Antibody Fv design against a Chloropicon UBA domain-containing protein

The target is the nascent polypeptide-associated complex subunit alpha-like UBA domain-containing protein from Chloropicon.

Target sequence: MGSHEGEVRDDSNKESQQAAQALERVTDHVEERQLDENKVHKAMVALAEADKANREAQRKREKELAAVKISAEDVEVIANEFAIDKKAAELRLREMKGDLEAALKSYFD

Starting Fv, with heavy (HC) and light (LC) chains each numbered sequentially: VH: EVQLVESGGGLIQPGGSLRLSCAASGLTISKSIMHWVRQAPGKGLEWVSVLVSSSYISYADSVKGRFTISRNNSKNTLYLQMNSLRAEDTAIYYCARRETVSKLSWGQGTLVTVSS VL: DIQMTQSPSSVSASVGDRVTITCRASQGISKYLAWYQQKPGKAPQLLIYAASSLQSGVPPRFSGSGSGTDFTLTITSLQPEDFASYYCQQTKGLLRLTFGGGTKVEIK

Folding the sequences together gives this model.
Amino acid sequence: MGSHEGEVRDDSNKESQQAAQALERVTDHVEERQLDENKVHKAMVALAEADKANREAQRKREKELAAVKISAEDVEVIANEFAIDKKAAELRLREMKGDLEAALKSYFD
Amino acid sequence: EVQLVESGGGLIQPGGSLRLSCAASGLTISKSIMHWVRQAPGKGLEWVSVLVSSSYISYADSVKGRFTISRNNSKNTLYLQMNSLRAEDTAIYYCARRETVSKLSWGQGTLVTVSS
Amino acid sequence: DIQMTQSPSSVSASVGDRVTITCRASQGISKYLAWYQQKPGKAPQLLIYAASSLQSGVPPRFSGSGSGTDFTLTITSLQPEDFASYYCQQTKGLLRLTFGGGTKVEIK
């Protein structure tokens, strides 16, 4: 049965030797390889769950920010006063819950 | 070059009304934080009002309820409507605009005299 | 509100004198402080911004120093055109302008 390597971002090769390394230690290696495979699996699941949680948290924050009522006039004033682009001014105003005074003050120490 | 030119001052009786104008060039009033500042004869500078946007306008306690700051963006002109004028409102009125976080531009001022 | 206390309220001086004017803020304003000169019948004219930066066209005999709460304007050799009133102004607050009470520099 030919071994098949899979590579996430590369071609090839040489490659899937990590799993092969586990096979090289035959005597104690079957049980140790199973423990290593379980440990790797748990680590991969934990990383995937953390990444999913981070993406969900970011989407929630973006949704919350987008829901903030803001004034286009206020964005123009912030952008002009501090010589920054409108997207940056808009974000700061949303972070301050649409409070123009708080947004203006936040550019100072 | 920023220029601010105030007009509309004059002599008025107590209880009267005046509207001051501040015509601007070299800046866009609708994107600027604009102030009125006054100076009574022989006295220091007193902040009167700020217009940042339609969502933020503020007044000194001494003029709240009597003065209204506004603007006409197509004329690039700031206004101060002064009602129920009192003798203590006698002053030179300046408009001022923040050029940078550290600098203001001033107009030449317009005199308002409130006297019987 | 940030209160500005300026002193002295007046000073009598001769041409060539060194004049020092001080200004204290009621809370820290970093270097967000301007100095103005005002001659009778004229609008205030900016001398110093950001506590110590000279505005274009201002003679080098004017200097500003300080940060935080304590600031000083110095005129190192007073000239006839320097007899005027001087005001400090905090520039940290964008929404309210707060000025010192002023210092009148008069000819002795």
């Amino acid at each position: 049965m030919g071994s098949h390597e899979g590579e996430v971002r590369d071609d090839s090769n040489k490659e899937s030797q990590q799993a092969a390394q586990a096979l090289e230690r035959v005597t104690d290696h079957v049980e140790e390889r199973q423990l290593d495979e379980n440990k790797v699996h748990k680590a991969m699941v934990a990383l995937a769950e953390a990444d999913k949680a981070n993406r969900e948290a970011q989407r929630k924050r973006e949704k919350e920010l987008a829901a903030v009522k803001i004034s286009a006039e206020d964005v123009e004033v912030i952008a002009n006063e501090f010589a920054i682009d409108k997207k940056a001014a808009e974000l700061r105003l949303r972070e301050m819950k649409g409070d123009l005074e708080a947004a203006l003050k936040s550019y100072f120490d | 070059e920023v220029q601010l030119v105030e007009s509309g001052g004059g002599l008025i009786q107590p209880g009267g009304s005046l509207r001051l104008s501040c015509a601007a060039s070299g800046l866009t009033i609708s994107k600027s934080i604009m102030h009125w500042v006054r100076q009574a004869p022989g006295k220091g500078l007193e902040w009167v009002s700020v217009l940042v946007s339609s969502s933020y306008i503020s007044y000194a306690d001494s003029v709240k309820g009597r003065f209204t700051i506004s603007r006409n963006n197509s004329k690039n002109t700031l206004y101060l409507q002064m009602n129920s004028l009192r003798a203590e409102d006698t002053a030179i009125y300046y408009c001022a605009r923040r050029e940078t976080v550290s600098k203001l531009s001033w107009g030449q001022g317009t005199l308002v005299t409130v006297s019987s | 509100d940030i209160q500005m206390t300026q002193s002295p309220s007046s000073v009598s001086a001769s041409v060539g004198d060194r004049v020092t004017i001080t200004c204290r803020a009621s809370q820290g304003i970093s270097k967000y402080l301007a100095w103005y000169q005002q001659k009778p019948g004229k609008a205030p004219q900016l001398l110093i911004y950001a506590a110590s930066s000279l505005q274009s066209g201002v003679p080098p005999r004017f200097s500003g120093s300080g940060s935080g709460t304590d600031f000083t304007l110095t005129i190192t050799s007073l000239q006839p055109e320097d007899f005027a009133s001087y005001y400090c102004q905090q520039t940290k607050g964008l929404l309210r302008l707060t000025f010192g009470g002023g210092t009148k520099v008069e000819i002795k």

All structures and changes in binding described here are computed, not measured.

The first step is HC I33D/LC K92S. HC Ile33 in CDR-H1 rests against target Val77 and Glu81, and LC Lys92 in CDR-L3 against target Phe108. Due to this pair, the predicted interaction is severely undermined, and the starting Fv remains the working design. No reliable pose emerges. Aspartate probably suits position 33 poorly, trading a hydrophobic contact for a negative charge near target Glu81, though the shorter LC side chain may also contribute.

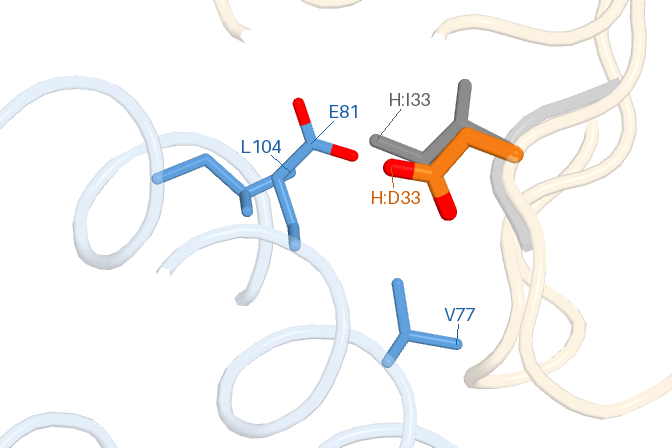
HC I33D, overlaid on the earlier pose, near target Val77, Glu81 and Leu104, with the old side chain gray, the new one orange and target residues blue. These views use one predicted model apiece and draw its polar contacts as dashes; some don't hold up in repeat predictions, and the text doesn't count them.

Next comes HC Y56N/V101Y. HC Tyr56 in CDR-H2 lies against target Glu101, while HC Val101 in CDR-H3 meets target Phe82 and Phe108. With these replacements, predicted affinity falls sharply, and both are dropped. The complex cannot be modelled with confidence. Asparagine offers less packing surface than the ring it replaces, and the new tyrosine may crowd the two phenylalanines.

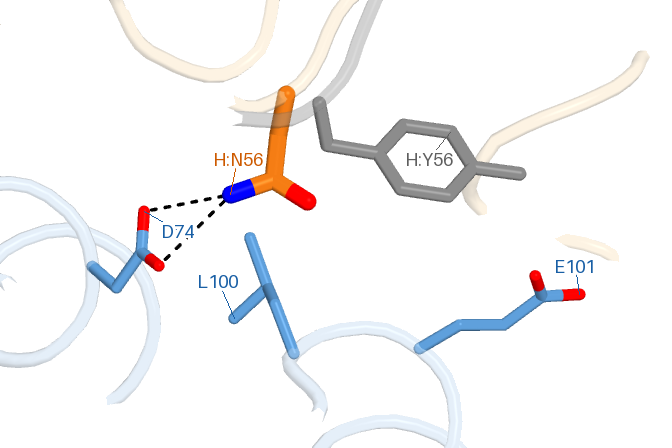
HC Y56N with target Asp74, Leu100 and Glu101.

HC T100N/V101P changes adjacent CDR-H3 residues: HC Thr100, which grazes target Glu81, and HC Val101, on the two target phenylalanines. The predicted affinity is improved, and both replacements enter the working design. HC Asn100 and Pro101 touch the same residues as their predecessors, so the contacts do not explain the gain. Proline may stiffen the loop while keeping a compact nonpolar contact, but its effect is not isolated.

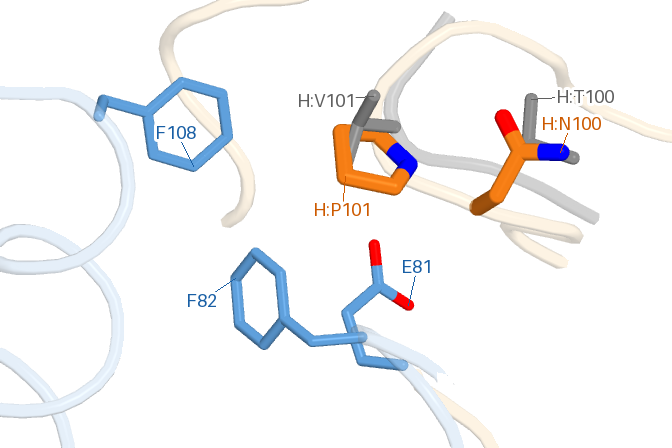
HC T100N/V101P with target Glu81, Phe82 and Phe108.

In HC I33F/V52G, both old residues contact target Val77. HC Ile33 also reaches target Glu81, and HC Val52 in CDR-H2 reaches target Leu100. Due to these replacements, the modelled interaction is greatly weakened, and neither is kept. There is no dependable pose to inspect. A rigid ring may not fit where isoleucine does, and glycine removes a hydrophobic contact altogether.

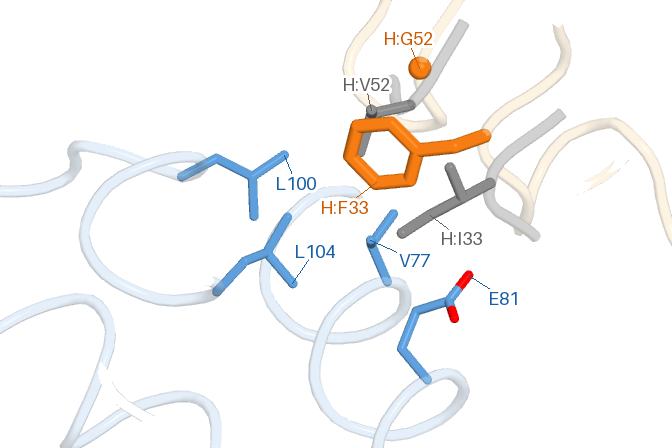
HC I33F/V52G with target Val77, Glu81, Leu100 and Leu104.

HC S32Q/I33H replaces HC Ser32, only just in contact with target Asn80, and HC Ile33, over target Val77 and Glu81. When the binder is modified this way, its predicted affinity drops steeply, and the working design stands. Again the pose is uncertain. Aspartate, phenylalanine and histidine at HC position 33 all accompany large losses, suggesting a need for an aliphatic side chain, although each comes with a second replacement.

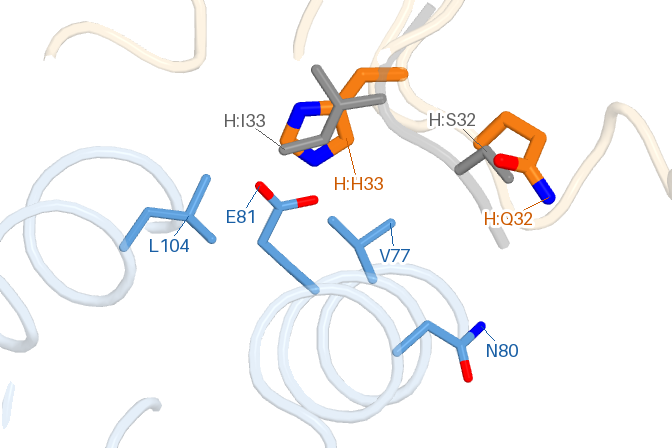
HC S32Q/I33H with target Val77, Asn80, Glu81 and Leu104.

The next step is HC S55Y/LC T91L. HC Ser55 in CDR-H2 hydrogen-bonds to target Asp74, and LC Thr91 in CDR-L3 brushes target Phe108. Predicted affinity for this variant is compromised, so it is set aside. HC Tyr55 loses the hydrogen bond and only skims target Ser71 and Glu73, while LC Leu91 stays marginal. Elsewhere, LC Leu94 loses target Phe82, and HC Arg98 gains a salt bridge to target Glu81. The likely cost is moving the position 55 hydroxyl away from its aspartate partner.

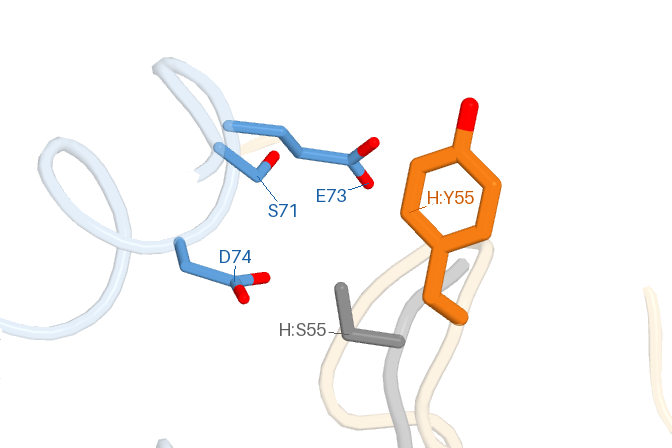
HC S55Y with target Ser71, Glu73 and Asp74.

HC R98S/LC S30N alters HC Arg98 in CDR-H3, which leans on target Glu81, and LC Ser30 in CDR-L1, which has no consistent target contact. Due to this pair, the predicted interaction is reinforced, and both are carried forward. HC Ser98 hydrogen-bonds to target Glu81, and LC Asn30 lightly touches target Asp109. HC Ile33 now reaches target Leu104, while LC Leu94 gives up target Phe82. The smaller residue at HC position 98 may let the surfaces settle closer while still providing a donor for the glutamate.

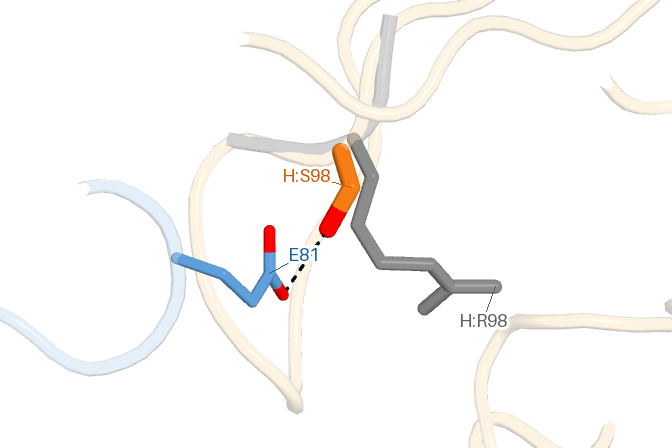
HC R98S with target Glu81.

HC S98R/N100T restores two starting residues, replacing HC Ser98, hydrogen-bonded to target Glu81, and HC Asn100, at that residue's edge. Through this reversal, predicted affinity falls, so serine and asparagine stay. HC Arg98 lies against target Glu81 and forms a salt bridge with it, while HC Thr100 makes only slight contact. Together with the previous step, this suggests that a short hydrogen-bond donor fits better than a long charged side chain, though position 100 may share in the effect.

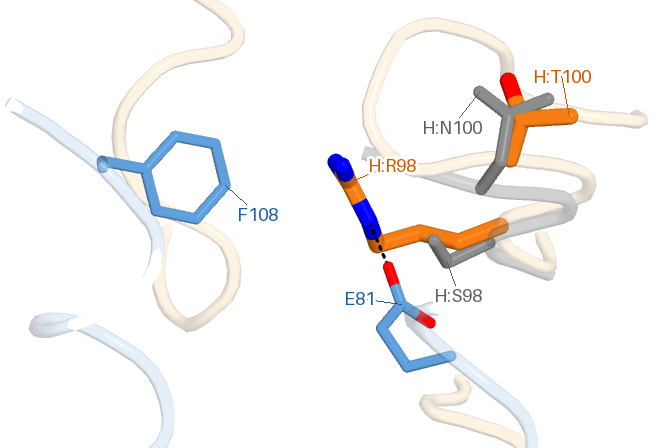
HC S98R/N100T with target Glu81 and Phe108.

HC S55G/LC K92I replaces HC Ser55, a hydrogen-bond partner of target Asp74, and LC Lys92, which lies along target Phe108. The expected affinity is badly compromised, and the working design is unchanged. No trustworthy pose results. Glycine cannot supply the serine's hydroxyl, and branched isoleucine may not follow the phenylalanine ring as a flexible lysine can. Either could account for the loss.

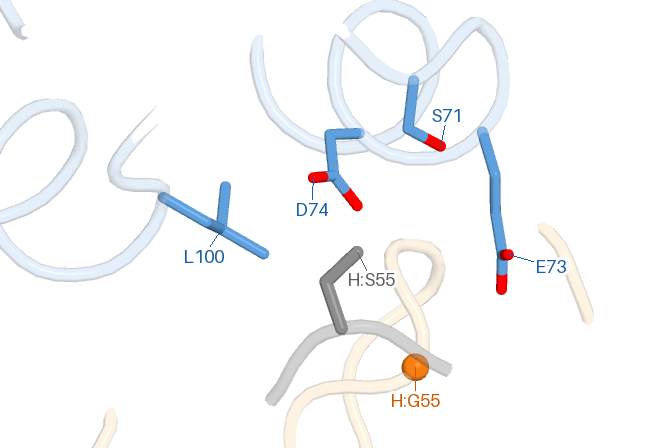
HC S55G, overlaid on the earlier pose, with target Ser71, Glu73, Asp74 and Leu100.

In HC K31L/P101K, HC Lys31 of CDR-H1 starts out against target Glu76 and Asn80, with a backbone hydrogen bond to the latter, and HC Pro101 sits on target Phe82 and Phe108. With this pair, the predicted interaction is essentially undisturbed, and the working design is retained. HC Leu31 preserves those contacts, so its position seems to depend little on charge. HC Lys101 still meets both phenylalanines, presumably through its aliphatic stretch. It also hydrogen-bonds from its backbone to target Glu81 and from its side chain to the backbone of target Tyr107, without a net gain.

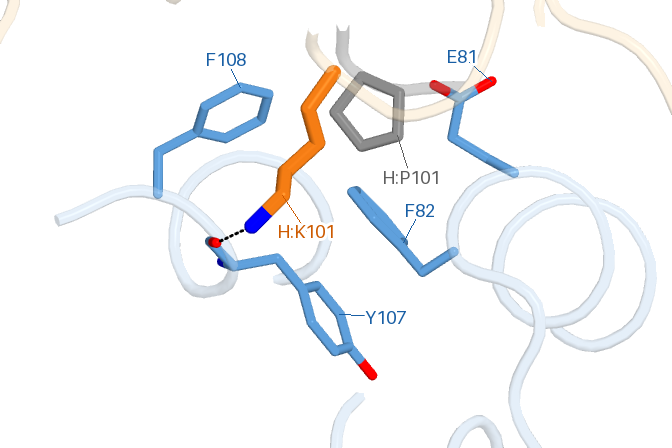
HC P101K with target Glu81, Phe82, Tyr107 and Phe108.

HC S53K/S54T changes two CDR-H2 serines. HC Ser53 rests on target Glu73 and hydrogen-bonds to target Asp74, while HC Ser54 bonds to target Glu73 through both backbone and side chain. With the binder so modified, predicted affinity falls a long way, and the pair is discarded. The model gives no confident placement. Lysine complements these acids in charge but may be too long for a loop that approaches them so closely; threonine is the milder change.

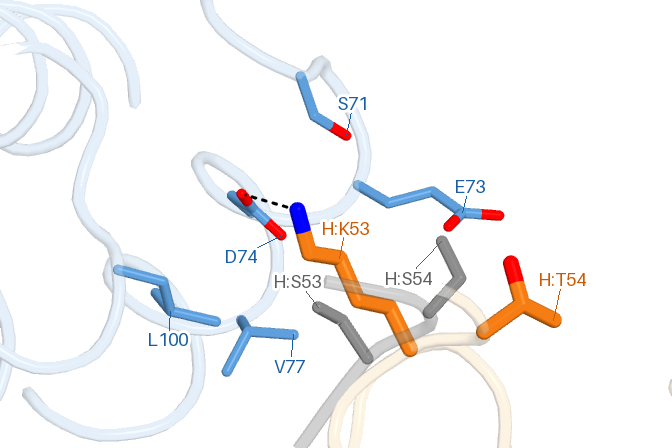
HC S53K/S54T with target Ser71, Glu73, Asp74, Val77 and Leu100.

HC S54T/N100W again replaces HC Ser54, bonded to target Glu73, now alongside HC Asn100, which grazes target Glu81. Predicted affinity is about unaltered, and neither replacement is adopted. HC Thr54 keeps both hydrogen bonds and adds packing on target Glu73, which points to HC Lys53 as the previous step's problem. HC Trp100 covers target Glu81, Phe82 and Phe108 and makes a backbone hydrogen bond to the glutamate. HC Lys31 gains a salt bridge to target Glu76, and LC Leu94 regains target Phe82. However, HC Pro101 loses both phenylalanines and LC Leu95 loses target Leu104, so tryptophan appears to redistribute packing more than add to it.

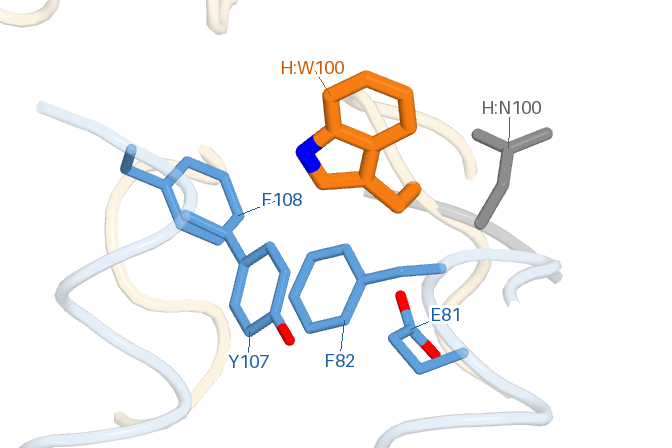
HC N100W with target Glu81, Phe82, Tyr107 and Phe108.

HC S53Q/S55M replaces both serines that hydrogen-bond to target Asp74, one of which, HC Ser53, also touches target Glu73. Due to these replacements, the predicted interaction is heavily undermined, and the serines remain. No well-defined pose is found. Methionine cannot replace a hydroxyl donor, and glutamine probably holds its donor too far out. The result agrees with the earlier losses involving either position.

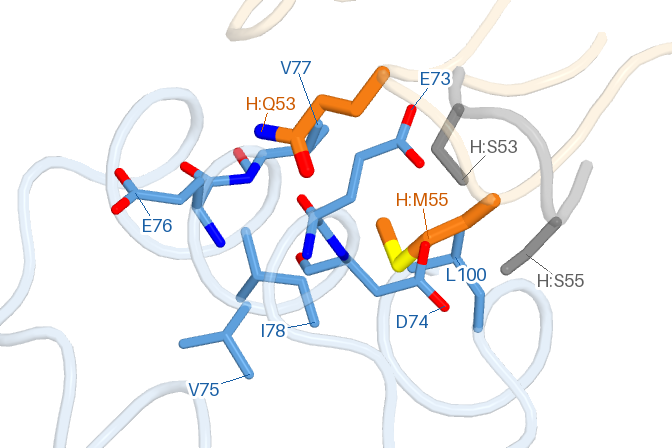
HC S53Q/S55M, overlaid on the earlier pose, with target residues including Glu73, Asp74, Val77 and Leu100.

HC Y56G/LC G93Y removes the ring of HC Tyr56 from target Glu101 and adds one at LC Gly93, a CDR-L3 residue with no regular target contact. Through this exchange, predicted affinity declines, and the working design stays. HC Gly56 scarcely reaches target Leu100, and HC Ser55 loses its bond to target Asp74. New contacts from LC Tyr93 to target Lys105 and from HC Val52 to target Val77 do not appear to compensate. HC Tyr56 may therefore both pack on the target and help position the neighbouring serine.

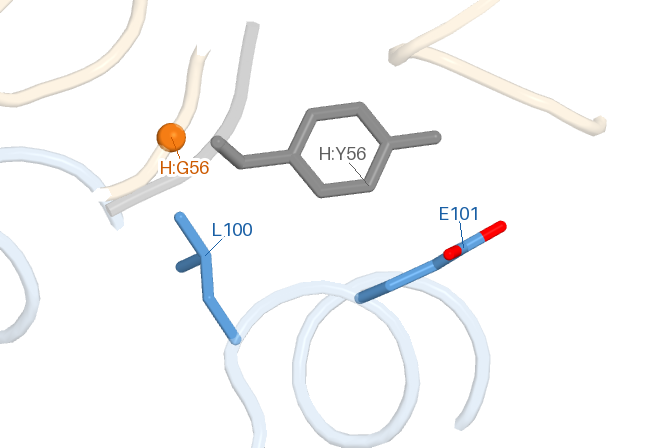
HC Y56G with target Leu100 and Glu101.

HC V52Y/N100S replaces HC Val52, which sits on target Leu100, and HC Asn100, at the fringe of target Glu81. The computed affinity is severely compromised, and neither replacement is kept. HC Tyr52 spans target Leu100 and Leu104, while HC Ser100 remains marginal. HC Tyr56 gains a hydrogen bond to target Glu101, but HC Lys31 loses its packing on target Asn80, and LC Leu95 shifts from target Leu104 to Lys105. The bulky ring may displace its neighbours, though these shifts do not fully explain so large a loss.

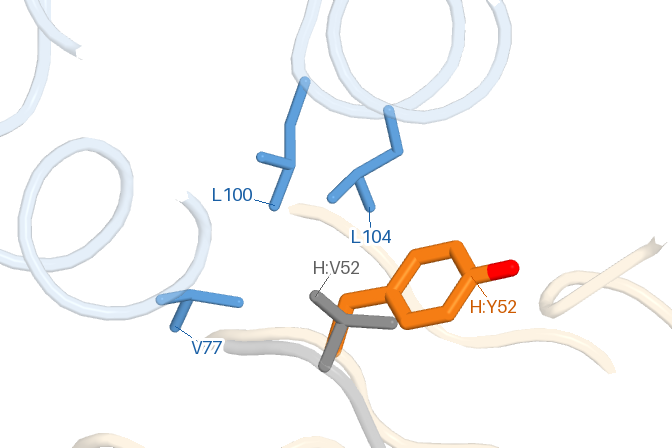
HC V52Y with target Val77, Leu100 and Leu104.

The best design overall carries HC R98S/T100N/V101P and LC S30N. It is predicted to bind far better than the starting Fv, with a confidently modelled interface.

Final sequence: VH: EVQLVESGGGLIQPGGSLRLSCAASGLTISKSIMHWVRQAPGKGLEWVSVLVSSSYISYADSVKGRFTISRNNSKNTLYLQMNSLRAEDTAIYYCARSENPSKLSWGQGTLVTVSS VL: DIQMTQSPSSVSASVGDRVTITCRASQGINKYLAWYQQKPGKAPQLLIYAASSLQSGVPPRFSGSGSGTDFTLTITSLQPEDFASYYCQQTKGLLRLTFGGGTKVEIK

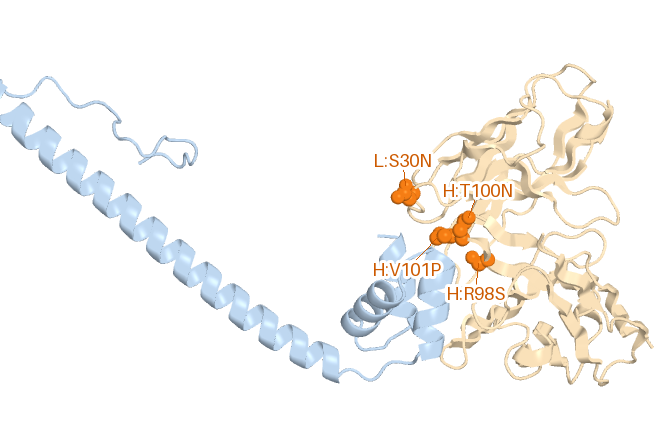
The final complex, with the target pale blue, the binder pale orange and side chains that differ from the start as orange spheres.

On this largely helical target surface, the predictions favor short hydrogen-bond donors facing the acids. HC Ser53 and Ser55 engage target Asp74, serine or threonine at HC position 54 engages target Glu73, and HC Ser98 engages target Glu81. Framework HC Arg71, never varied, adds a salt bridge to target Glu73. HC position 31 meets target Glu76 and Asn80 with either lysine or leucine.

For packing, the predictions favor medium aliphatic side chains at HC Ile33 and Val52, over target Val77, Leu100 and Leu104, and the ring of HC Tyr56 on target Glu101. Target Phe82 and Phe108 take a nonpolar surface from HC position 101, with proline in the best design and lysine tolerated. LC Tyr32, Lys92 and Leu94 also surround target Phe108, and LC Leu95 contacts target Glu101 and Leu104.

Because replacements come in pairs, conclusions about single positions remain inferences. The predictions argue against aspartate or rings at HC position 33, glycine or tyrosine at HC position 52, giving up the serines at HC positions 53 and 55, and shortening HC Tyr56 or LC Lys92. They also give no reason to add long basic residues simply because the target is acidic: fit appears to matter more than charge.